A nanobody against a CCL17-like chemokine

The surface this nanobody covers is a patchwork of short strands and loops, with a few aromatic and aliphatic side chains set among charged ones. It belongs to a C-C motif chemokine 17-like protein from Unidentata. Every structure described here is a computed model, and every verdict on whether binding rises, falls or holds is a calculation, not a measurement.

The target sequence: MASLKTTLLMALILAVFYQQIEATCVTCPKECCFDVKKGLPIPRRNLDFYYKTSSECHLKAVVLVNKKGIPICANPQMSWVKKAMTVLPHKMNSS

The starting nanobody: QVQLQESGGGLVQPGGSLRLSCAASGSFDFIIREGWYRQAPGKQREQVATISSSGYTEYADSVKGRFTISRDNAKNTVYLQMNSLKPEDTAVYYCNALYVTRSGRSYDSWGQGTQVTVSS

Here is the predicted structure of the unmutated complex.
């Protein structure tokens, strides 16, 4: 019983150190999508291009980048997203 | 990784001008957005100007009409032209880039900062 509590404490300490390292990085990851946009479609004229998230990401999303340069995670199964992808440039990655 | 190098800071009198440069080097697939931020002593870092890959620009209200952000894609360099400088523009100025690697991962990269001091 004492070893289980010690193991949990060590795991929490490691998690805190891991967060500390990311908080001080010069180049910080902005990685996978964890959720997708809800609500009304974004007008296609407000979008610039799209790219697909890494194949390593759990959530298979597309990233729609608006004209202001703001990335927006979107569900590629939504009809409005599919339509946007037919007219927007696809920024290719080679992975 | 992308490395960002700022230059062009310095000491200038009120009403003067400076041009900051931020050169990007390293490996990336494409850049989503770039920008300039500043931090004065005892204050939080604030956005000054941003430019998207499509050329859309945004400015903080305090610098509109005085500062202009621009990009030279051939040199992978972003500029901040600062005109009509005021003492309250005194800060360390940092450049920032949001970019995507060939694996499809995105990252923020920051420069080391360049000091701008406006005093009479």

Residues are numbered sequentially along each chain, with no antibody numbering scheme. In the starting model, the binder's CDR1 loop lies against the target's F49, Y51, V65 and G69. CDR2 meets the target's D48, K67 and K68, while CDR3 runs along T27 to E31 and reaches S54 and E56. Both chains have a serine numbered 54. All mutations are in the binder, and each variant is built on and compared with the working design, the best one so far.

How does binding shift, if at all, with Y107L? It is not predicted to shift appreciably. The CDR3 tyrosine lies along the target's T27, C28 and P29, whereas the smaller leucine touches E31. The binder's L98 and S106 lose contacts with the target's K30, and its D29 picks up the target's N93 and S94. These changes may roughly cancel, and the working design stays as it is.

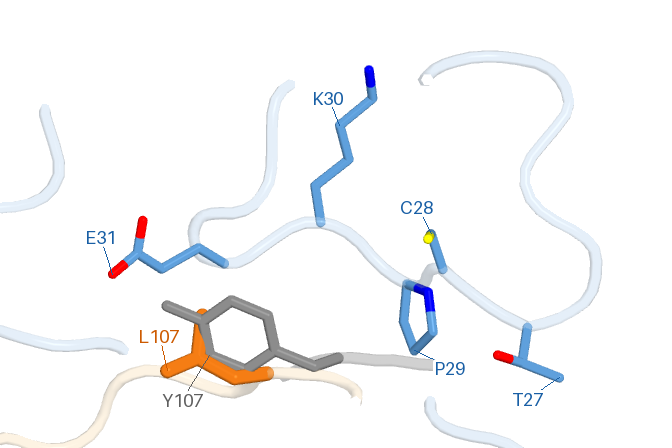
Y107L beside target residues T27 to E31, with the old side chain in gray, the new one in orange and the target's residues in blue. Dashes in these pictures mark polar contacts in a single prediction; the description keeps to bonds found in a majority of the models.

What happens to binding with L98S/S109I? Predicted binding decreases, so the pair is dropped. In CDR3, L98 rests against the target's K30 and P71, and S109 hydrogen bonds to its T27. The variant cannot be placed reliably on the target. Losing either a greasy contact or a hydrogen-bonding hydroxyl could be responsible.

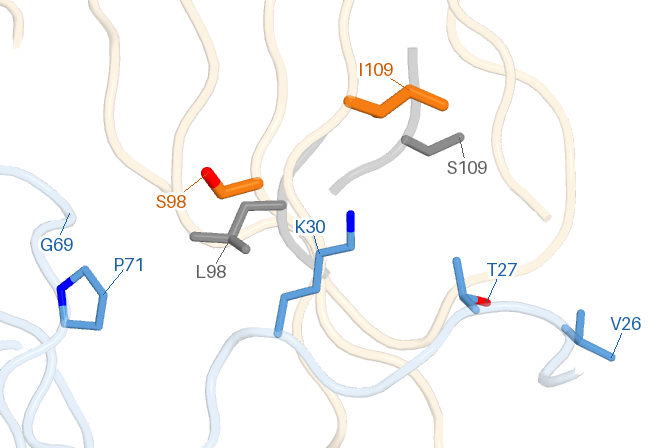
L98S/S109I with the target's V26, T27, K30, G69 and P71.

Does Y107G represent an improvement in binding? Yes, a predicted improvement, and it enters the working design. Glycine gives up the tyrosine's contacts with the target's T27, C28 and P29 and makes no lasting ones of its own. The binder's L98 and D108 also let go of the target's K30, while its G104 gains a backbone hydrogen bond with the target's S54. The contacts alone hardly explain a gain. Since leucine brought no benefit here, the flexibility of glycine may be what lets CDR3 settle better.

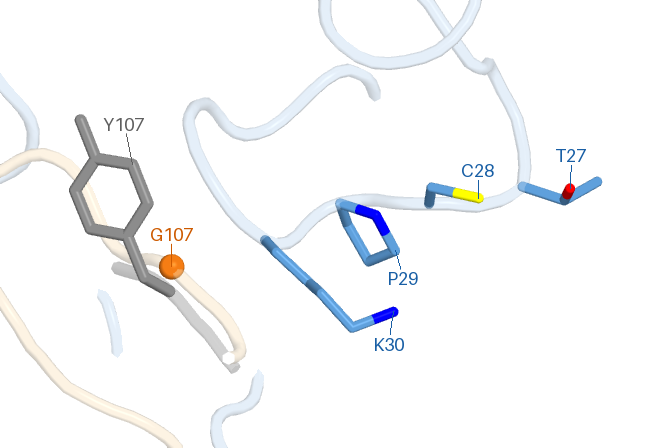
Y107G with the target's T27, C28, P29 and K30.

Is F30Y/S103R harmful or helpful to the complex? Harmful, the prediction says, and it is set aside. F30 in CDR1 nestles among the target's F49, Y51 and K91, but tyrosine keeps only K91. In CDR3, the backbone of S103 hydrogen bonds to the target's S54, while arginine only grazes that residue and N93. The binder's G104 loses its new bond too, and its R33 loses packing against the target's G69. A hydroxyl may fit poorly in the aromatic patch, though the arginine could equally be to blame.

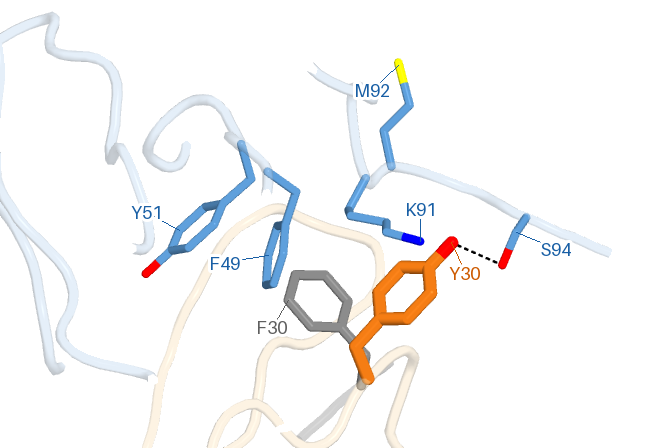
F30Y with the target's F49, Y51, K91, M92 and S94.

Is R33H/R102L likely to improve, impair or maintain binding? It likely impairs it in the model and is not kept. R33 in CDR1 lies against the target's G69 and hydrogen bonds to its backbone, while R102 in CDR3 just brushes the target's N93 and S94. No trustworthy pose emerges for the variant. The shorter histidine may be unable to reach G69, but the pair also removes positive charge from both loops.

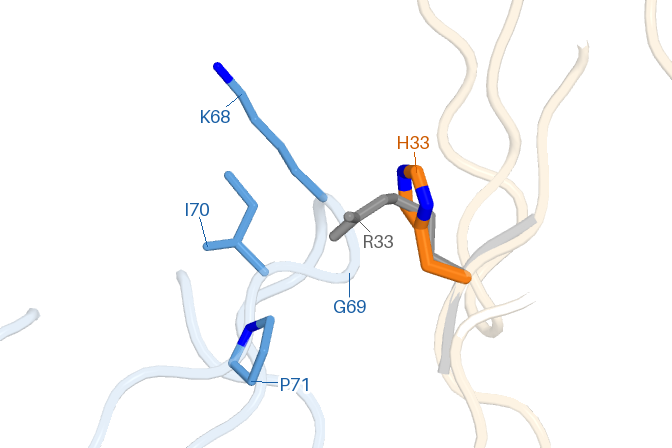
R33H with the target's K68, G69, I70 and P71.

Which way, if any, does Y56I/E58D shift binding? It is predicted to shift downward, leaving the working design unchanged. In CDR2, Y56 lies against the target's K68, whereas isoleucine touches K67 instead. Position 58 has only marginal contact with K68 as either acid. The binder's S54 also trades its hydrogen bond to the target's K67 backbone for one to D48. A flat ring makes a good bed for a lysine's long side chain, so its loss is a plausible cause, though the shorter acid may contribute.

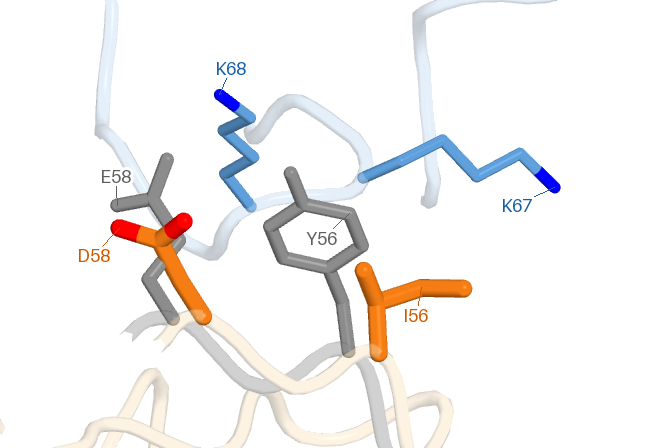
Y56I/E58D with the target's K67 and K68.

What becomes of binding with V100Q? Predicted binding decreases sharply, and the valine stays. V100 in CDR3 sits against the target's Y51, and with glutamine the model finds no convincing arrangement of the complex. This single mutation suggests that the spot suits a compact, nonpolar side chain much better than a longer, polar one.

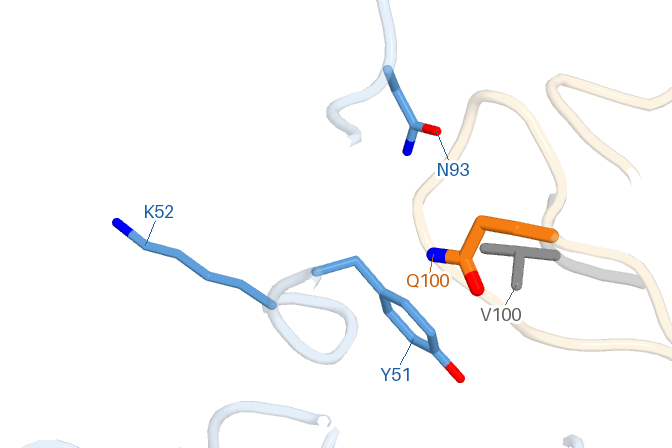
V100Q with the target's Y51, K52 and N93.

Does S54P improve binding? No, it is a large predicted regression and is discarded. The binder's S54, in CDR2, hydrogen bonds to the backbone of the target's K67, and the proline variant has no dependable pose. Proline lacks both a hydroxyl and a backbone NH to donate, and it restricts the loop's shape. Either effect could account for the result.

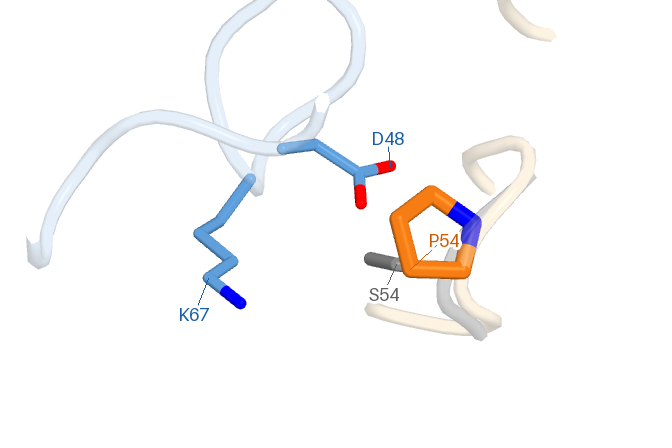
S54P, laid onto the earlier design's pose, with the target's D48 and K67.

Does T101D harm or help the complex? Neither; it is computed to be roughly neutral and is not carried forward. Threonine and aspartate alike only skim the target's N93. This CDR3 position seems peripheral enough to take a negative charge with little consequence.

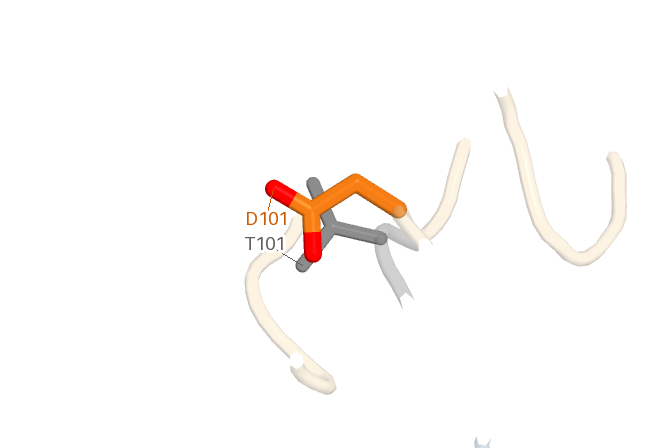
T101D, with no target residue close enough to be drawn.

Should we expect D29A/G104L to improve, impair or maintain binding? It likely improves it, by the model's estimate, and both mutations join the working design. In CDR1, alanine still touches the target's N93 but lacks the aspartate's hydrogen bond to that residue's backbone. In CDR3, leucine preserves the glycine's backbone bond with the target's S54 and adds contact with M92. Leucine against methionine is a natural hydrophobic match, although removing the aspartate's charge could also help, and the two effects cannot be separated.

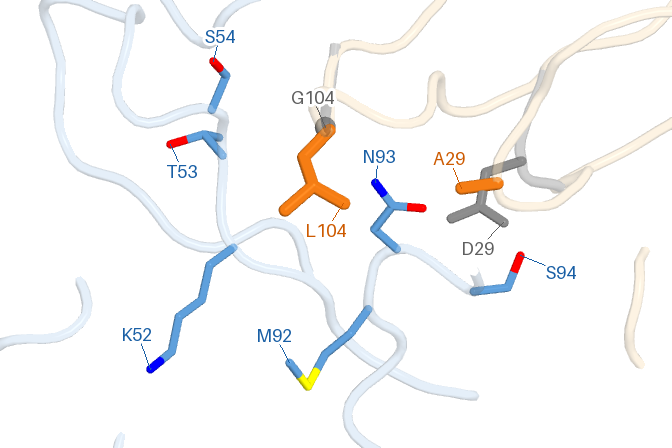
D29A/G104L with the target's K52, T53, S54, M92, N93 and S94.

Does binding shift with Y56F? In the prediction it barely moves, so tyrosine is retained. Phenylalanine lies against the target's K68 just as tyrosine does. The hydroxyl appears dispensable, which fits the idea that the ring is the useful part of this CDR2 residue.

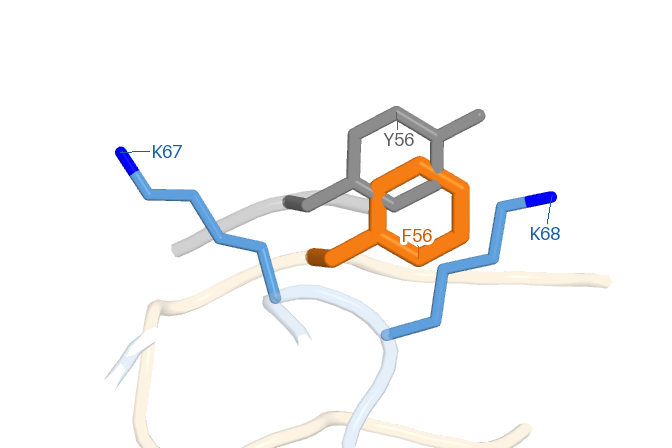
Y56F with the target's K67 and K68.

What does S106F do to binding? Predicted binding increases, and the working design takes it on. The CDR3 serine hydrogen bonds to the backbone of the target's E31. Phenylalanine bonds to that backbone through its own, and also presses against E31 and P71. Elsewhere, the binder's E58 gains a salt bridge with the target's K68, while its R33 loses the hydrogen bond to G69 and its L98 leaves P71. Aromatic rings pair well with proline, so the new packing probably outweighs those losses.

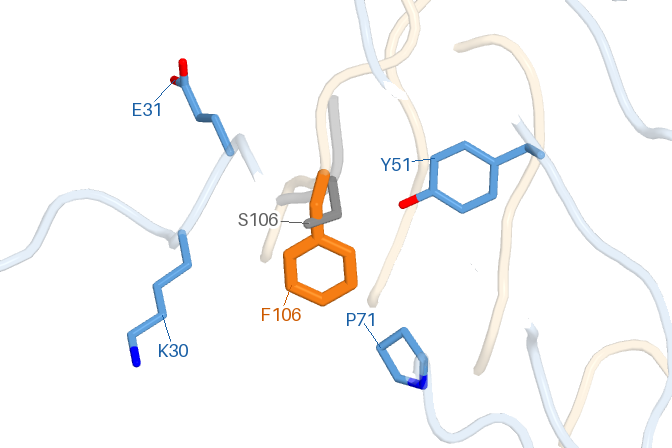
S106F with the target's K30, E31, Y51 and P71.

Is A29I/F30V an improvement? No, it is a steep regression in predicted binding and is rejected. Isoleucine makes fuller contact than alanine, meeting the target's M92 and N93. But where F30 spans the target's F49, Y51 and K91, valine reaches only F49. The binder's F106 loses its hold on the target's E31, and its E58 loses the salt bridge, although its R33, S54 and L98 gain contacts. Valine may be too small for the aromatic patch, but the isoleucine could also be displacing CDR1.

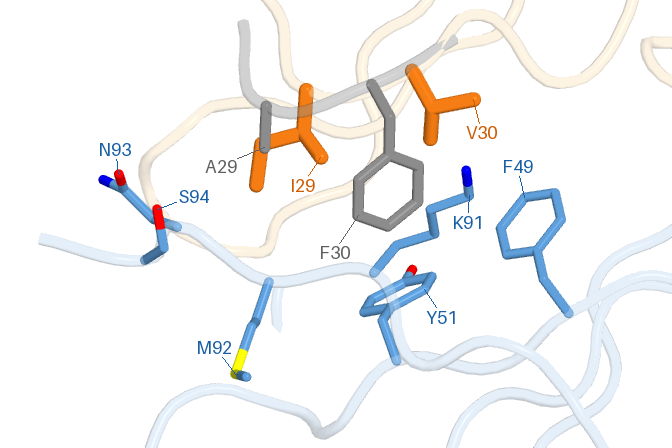
A29I/F30V with the target's F49, Y51, K91, M92, N93 and S94.

Is A29I/F30P helpful or harmful? Very harmful, according to the model, and it too is left behind. The light touch of A29 on the target's N93 and S94, and the fit of F30 against F49, Y51 and K91, give way to a complex too uncertain to interpret. Proline removes the aromatic ring and constrains CDR1. Because isoleucine is present again, the cost cannot be pinned on position 30 alone.

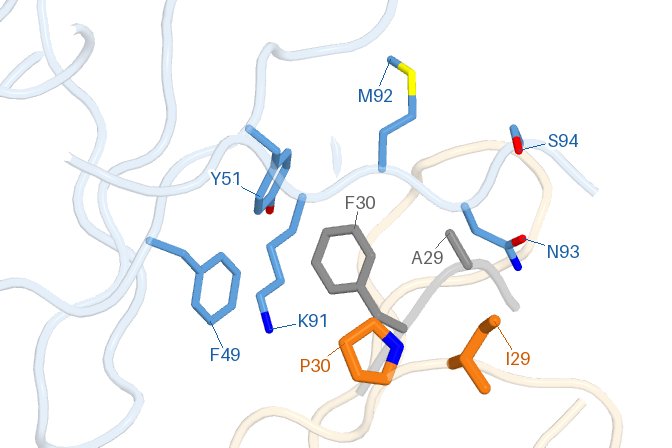
A29I/F30P with the target's F49, Y51, K91, M92, N93 and S94.

Will S53A/D108N improve, impair or maintain binding? The calculation says it likely improves it, and both mutations are carried forward. In the working design, S53 in CDR2 is only at the fringe of the target's D48 and F49, and alanine remains at the fringe of F49. Position 108 in CDR3 has no persistent target contact before or after. The binder's L104 gains packing against the target's S54, but the contacts give no clear explanation for the result.

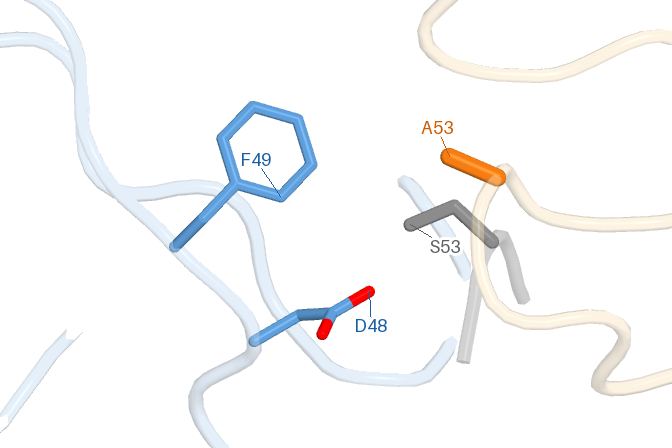
S53A with the target's D48 and F49.

Where does F30T/R105T move binding? Steeply downward in the prediction, so it is not adopted. F30 fills the patch formed by the target's F49, Y51 and K91, and R105 in CDR3 forms salt bridges with its E31 and E56. A small, neutral threonine is a poor substitute in either role, and the variant yields no credible pose. Either loss might be enough.

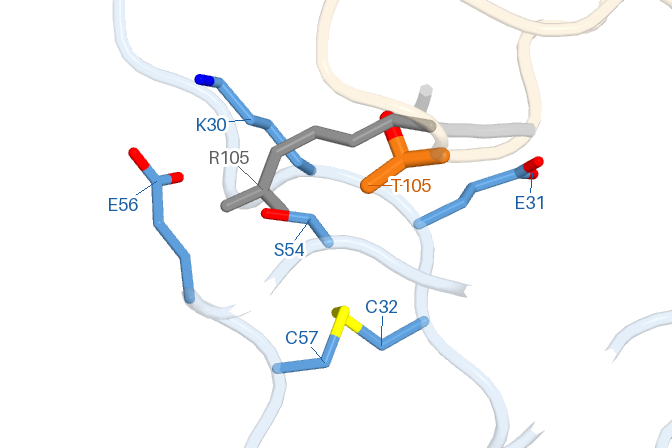
R105T with the target's K30, E31, C32, S54, E56 and C57.

The best design overall carries D29A/S53A/G104L/S106F/Y107G/D108N. It is predicted to bind far better than the starting nanobody, and its interface is modelled with confidence.

The final sequence: QVQLQESGGGLVQPGGSLRLSCAASGSFAFIIREGWYRQAPGKQREQVATISASGYTEYADSVKGRFTISRDNAKNTVYLQMNSLKPEDTAVYYCNALYVTRSLRFGNSWGQGTQVTVSS

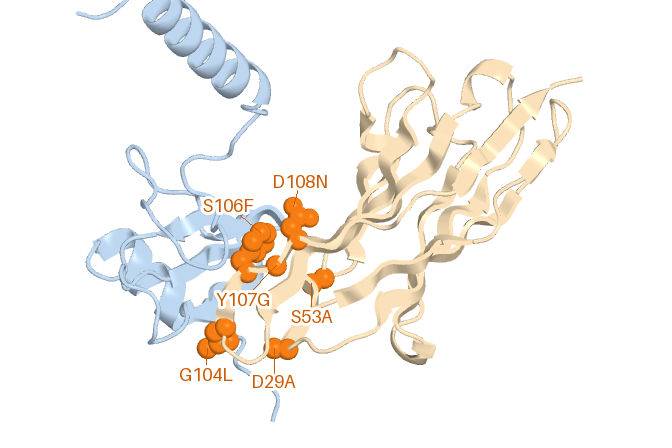
The whole final complex, with the target in pale blue, the binder in pale orange and the side chains that differ from the start as orange spheres.

The predictions favor a binder that covers the target's exposed rings with nonpolar side chains: a compact valine at binder position 100 against Y51, and phenylalanine at 106 against P29, E31 and P71. They also favor keeping phenylalanine at 30 against the target's F49, Y51 and K91. Every variant replacing it fares worse, although each carries a second mutation.

Around that core, the favored design keeps a serine at 54 for hydrogen bonding near the target's D48 and K67, and an aromatic ring at 56, with or without a hydroxyl, beside K68. The binder's E58 pairs with the target's K68, its R105 with E31 and E56, and its R33 lies against G69, though none of these is tested alone. Backbone bonds from binder positions 103 and 104 hold the target's S54. Glycine is preferred at 107, and alanine at 29 with leucine at 104, and alanine at 53 with asparagine at 108, are favored as pairs. The clearest things to avoid, on these predictions, are a long polar side chain at 100, proline at 54, and any variant that gives up the phenylalanine at 30.